Binding an S1 motif domain with a minibinder

The site on this S1 motif domain-containing protein from Actinomycetes posed a problem of mixed chemistry. Tryptophans, prolines and aliphatic side chains lay among charged groups and loop backbone, so a binder had to cover nonpolar surface without leaving polar atoms stripped of water and partners.

Target sequence: MHRFDDPTVNFLPGQPVRIRVLSHEPWGLMAEIIGDEDVGCSVDMIAGGSVTGSGPSRREEFPPVGAEVDAVVQQVWRWRTDPPWIRLSIRRPDLDSFQWPCEYCLQPTTLSPGGDGVVIDVRSNDSSRVVQLTAHRACFSGHLHPESTERTRADILGQ

Starting binder, 84 residues: GLRLSLVVIAPVRGERGIVDAMFFAQDEDDPDDYITEPFRIPESEVEDKIREYIREYGPSENAKILNLEREGPKYLREERKKRR

All structures and binding effects here were computed rather than measured, and are at best reasonable guesses. Each candidate was made from the best design so far, called the reference, and compared with it. Mutations always refer to the binder, and target residues are identified as such.

1. The R70E candidate looked like neither a better nor a worse predicted binder than the reference. Neither side chain at this loop position made steady contact with the target, which probably explained why reversing the charge mattered little. The starting design remained the reference.

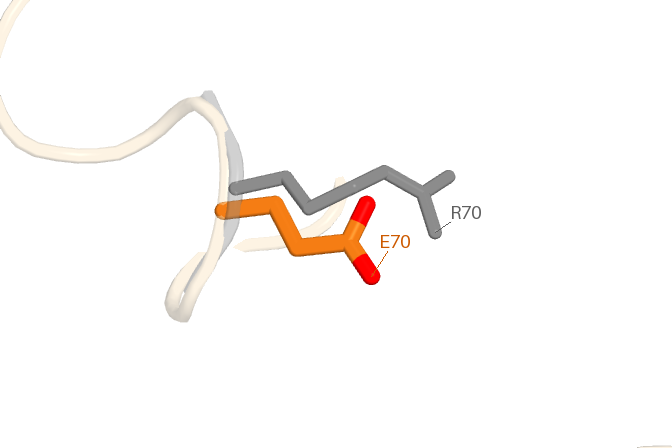
R70E, with the old side chain gray and the new one orange; target residues, blue in the close-ups, were too distant to draw here. Here and below, any dashes link polar atoms that lie close in one sampled model; the text counts only contacts that most of the models share.

2. Once D20Y/Y34S was introduced, predicted binding became weaker, and the pair was dropped. D20 in strand 2 had rested against target I46 and A47, and Y34 in strand 3 against target R59. The candidate could not be placed reliably on the target, and neither mutation could be blamed individually.

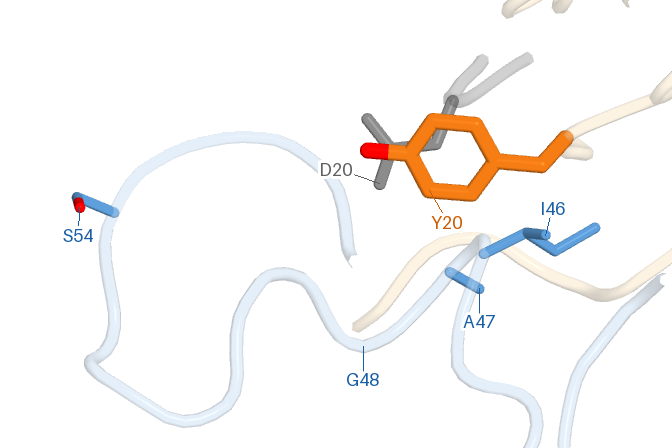
D20Y beside target I46, A47, G48 and S54.

3. For R77Y, the computed verdict was neutral for binding. In helix 2, arginine had lain against target W85 and hydrogen-bonded to the backbone of target P83. Tyrosine met target G40, P83 and W85 and bonded to the backbone of target P84 instead. The exchange was apparently even, and the reference stood.

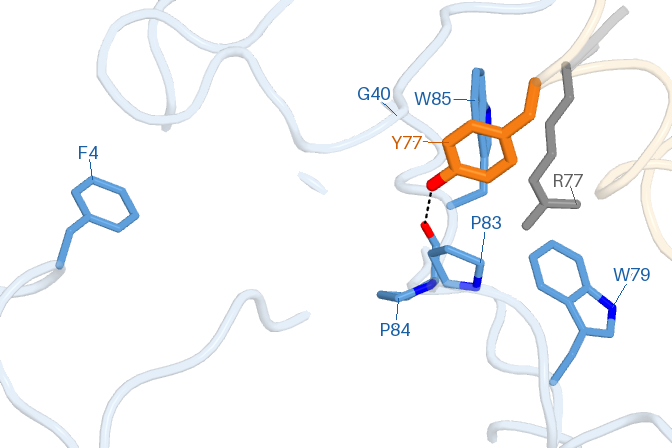
R77Y among target G40, P83, P84 and W85.

4. In predicted binding, the E69M candidate was impaired. This loop glutamate had only grazed target W77 and R129, and the mutant gave no trustworthy pose. Lost attraction to the arginine was a possible cause, though such light contacts explained little. E69 stayed.

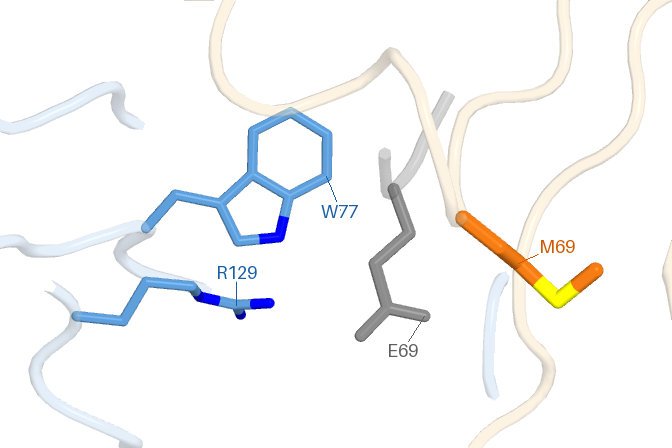
E69M laid onto the earlier design's pose, near target W77 and R129.

5. In a word, the prediction for R77L was neutral. Leucine touched target P83 and W85, but its side chain could not hydrogen-bond to the backbone. Together with the tyrosine result, this suggested that covering the tryptophan was enough here. The reference was unchanged.

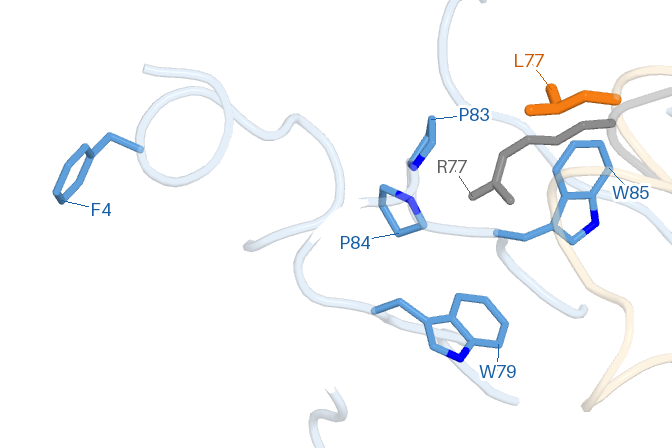
R77L near target W79, P83 and W85.

6. The A10E/R70E candidate looked like a better binder than the reference in the model. A10 in strand 1 had touched target I46, whereas E10 hydrogen-bonded to the backbone of target G48 and formed a salt bridge with target R87. E70 still had no steady partner and had been neutral alone, so the gain probably came from A10E, whose carboxylate could satisfy both a backbone donor and a positive charge. Both mutations were carried forward.

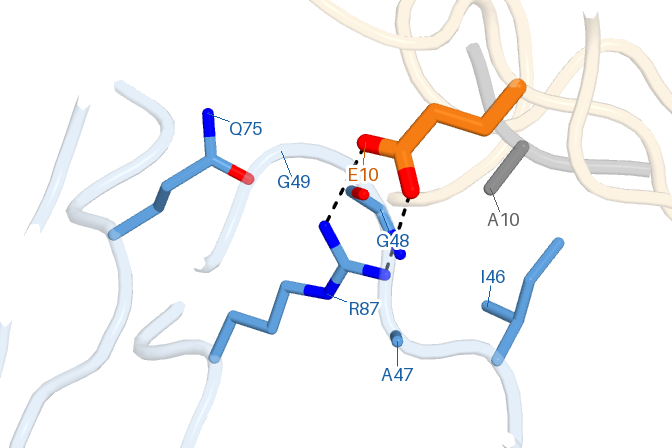
A10E with target I46, G48 and R87.

7. With T36I in place, the design became a weaker predicted binder and was set aside. Threonine in strand 3 had touched target M45 and hydrogen-bonded to the backbone of target P26. Isoleucine contacted both residues but lacked the hydroxyl, so it probably covered a polar backbone group without offering it a partner.

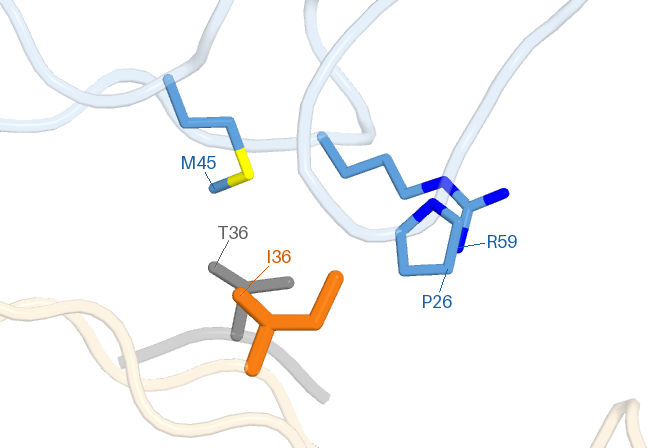
T36I beside target P26, M45 and R59.

8. The computed verdict on R80W was destabilizing for binding. Arginine in helix 2 had lain against target M30 and W85 and bonded to the backbone of target A31. Tryptophan kept these contacts and added target L22, D38, V39 and G40. The contacts did not explain the loss, a reminder that touching more residues need not help. R80 stayed.

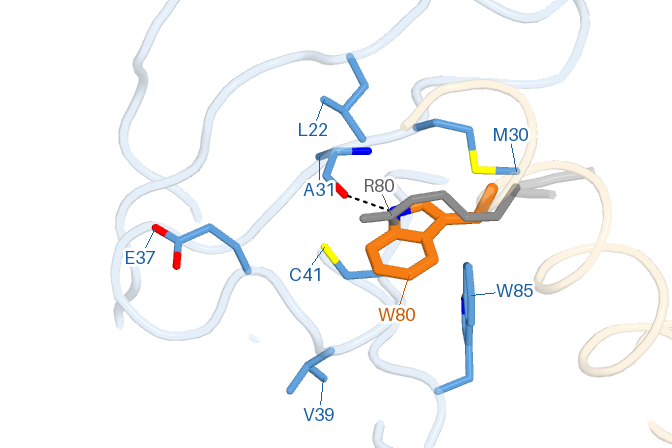
R80W among target L22, M30, A31, V39 and W85.

9. As for modelled binding, the R83H candidate was impaired and was not kept. Near the end of helix 2, arginine had formed a salt bridge with target E25. Histidine, shorter and mostly uncharged, made a hydrogen bond there instead and touched target S23. Giving up the charge pair was the likely cost.

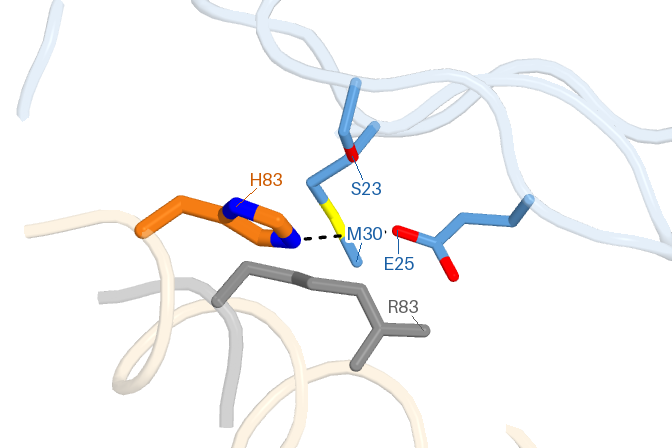
R83H near target S23, E25 and M30.

10. The one-word prediction for Y34D was neutral. Tyrosine had leaned on target P26 and R59 and hydrogen-bonded to the latter, while aspartate formed a salt bridge with that arginine. Charge pairing apparently made up for the missing ring, and the reference kept Y34.

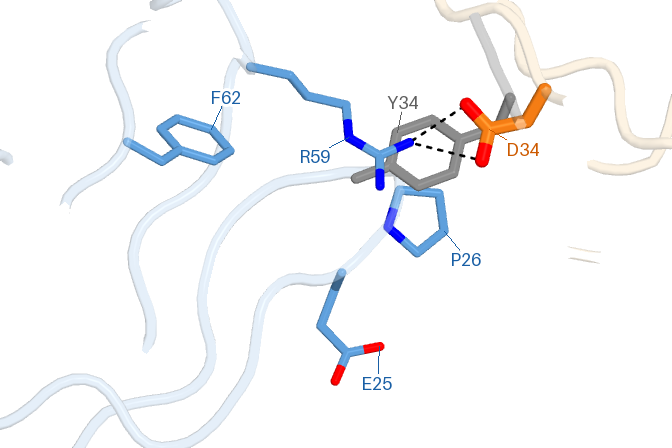
Y34D beside target P26 and R59.

11. The R13Y candidate looked like a far worse predicted binder than the reference. The loop arginine had rested on target P101 and formed a salt bridge with target E103, and with tyrosine no dependable pose emerged. That salt bridge, which tyrosine could not supply, may have helped anchor the binder. R13 was retained.

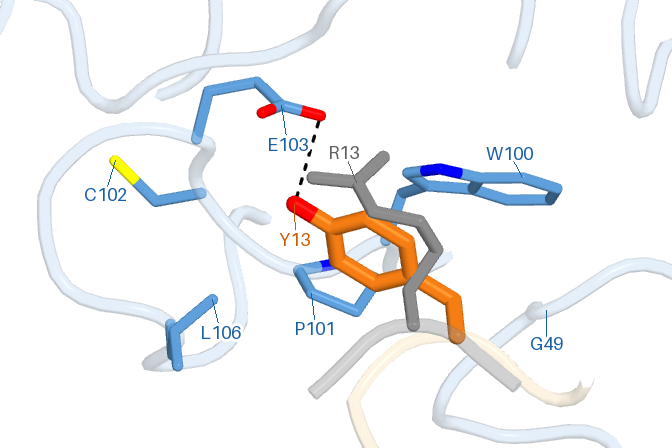
R13Y near target W100, P101 and E103.

12. Once F24V was introduced, predicted binding became far tighter. Phenylalanine in strand 2 had contacted target P26 and W27, while valine touched only the proline. Binder L6 now reached target W27, and binder R80 bonded to the backbone of target E37 and V39. The large ring may have kept the surfaces from settling together. F24V joined the reference.

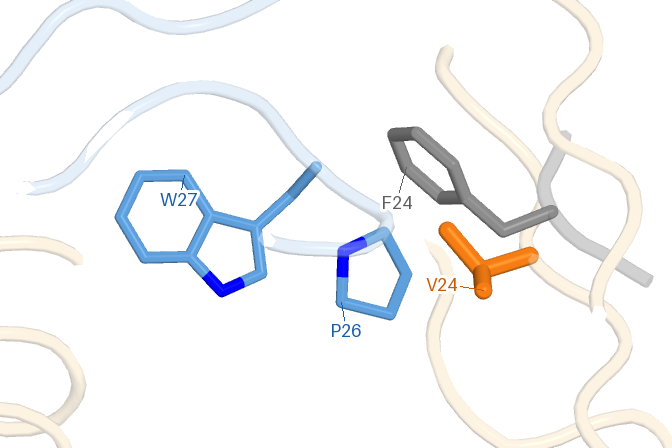
F24V against target P26 and W27.

13. For G72F, the computed verdict was stabilizing for binding. Glycine in helix 2 had made no steady contact, but phenylalanine reached target W27, D44, I46 and W77. The ring probably filled a largely nonpolar gap, and replacing a flexible glycine may also have steadied the helix. G72F was carried forward.

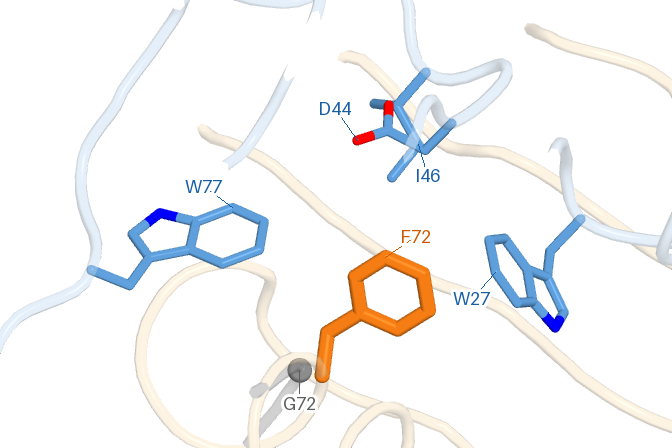
G72F among target W27, D44, I46 and W77.

14. In predicted binding, the D20Q candidate was severely impaired, and it was discarded. Aspartate had touched target A47. Glutamine instead met target I46 and bonded to its backbone, while the pose shifted and binder L6, R13 and V24 lost contact with target W27, P101 and P26, respectively. Accommodating the longer side chain seemed to cost more than the new bond returned.

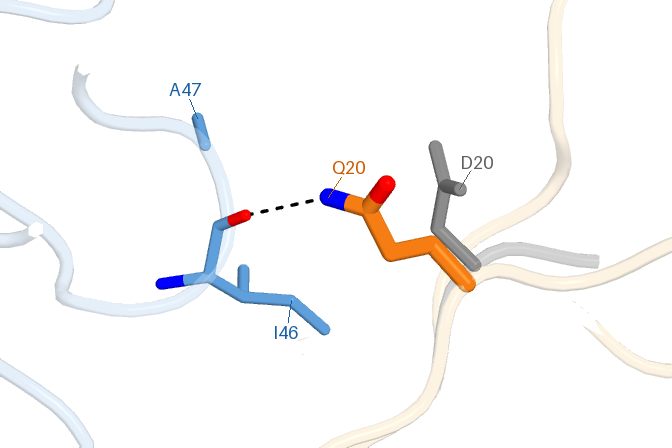
D20Q near target I46 and A47, with the old binder laid onto the new pose.

15. Summed up in a word, D20A was neutral in the model. Alanine gave up the contact with target A47 and only brushed target I46, so the carboxylate appeared dispensable. A size limit at position 20 would fit this result, the glutamine result and, less directly, D20Y/Y34S. The reference kept D20.

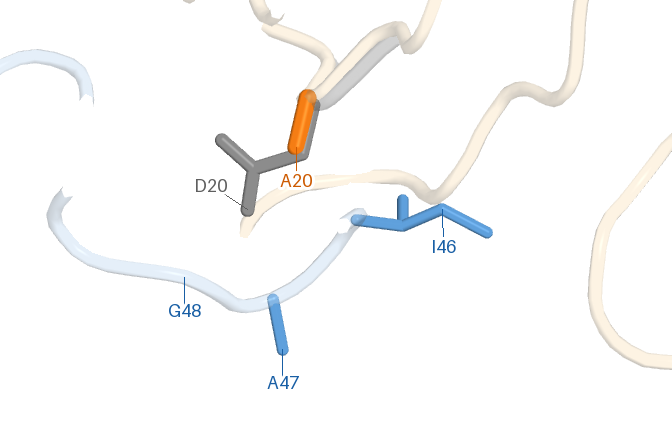
D20A beside target I46, A47 and G48.

16. The R77M candidate looked no better and no worse than the reference in predicted binding. Methionine preserved the contacts with target W79 and W85 but lost the bond to the backbone of target P83. As with leucine, nonpolar bulk seemed sufficient, and R77 stayed.

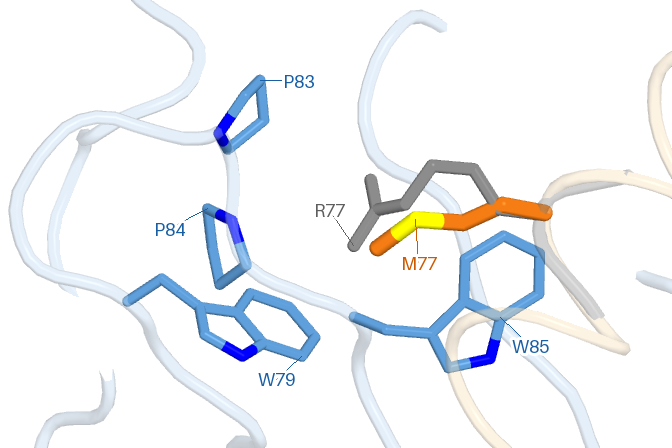
R77M near target W79, P83 and W85.

17. When R80W was introduced into the current reference, predicted binding became neither tighter nor weaker. Tryptophan kept arginine's contacts with target M30, G40 and W85, added target D38, and lost the backbone bonds to target E37 and V39. It was not kept. The same mutation had been harmful before F24V and G72F, so its effect apparently depended on the surrounding interface.

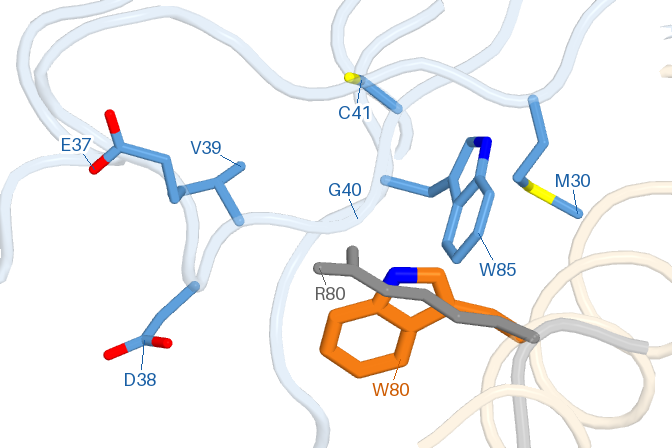
R80W among target M30, E37, D38, V39, G40 and W85.

The best design overall was candidate 13, carrying A10E/F24V/R70E/G72F. It ranked far above the start in predicted binding, and its interface was modelled with confidence.

Final sequence: GLRLSLVVIEPVRGERGIVDAMFVAQDEDDPDDYITEPFRIPESEVEDKIREYIREYGPSENAKILNLEEEFPKYLREERKKRR

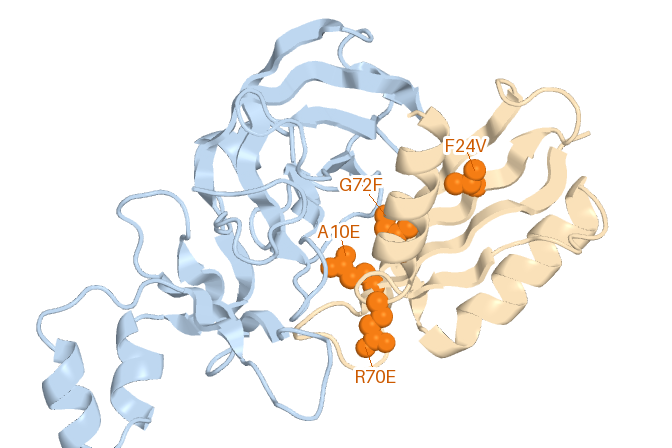
The final complex, with the target pale blue, the binder pale orange and the side chains that differ from the start as orange spheres.

The predictions favored a nonpolar center with bulk in particular places: a compact valine at binder position 24 against target P26, and a phenylalanine at 72 among target W27, I46 and W77. Binder M22 and L76 also covered nonpolar surface but were never varied. Around this center, the favored binder had a glutamate at 10 for target G48 and R87, an arginine at 13 for target E103, and a threonine hydroxyl at 36 for the backbone of target P26. It also kept E69, which paired with target R129 in the final model, and R83, although that residue ended up against target L22 and S23 rather than E25.

Binder position 77 accepted several large side chains against target W85, position 34 took tyrosine or aspartate opposite target R59, and position 70 tolerated either charge. The predictions argued against enlarging position 20, keeping phenylalanine at 24, or removing the charge or hydroxyl at 13, 36, 69 or 83, and they gave no reason to trade arginine for tryptophan at 80.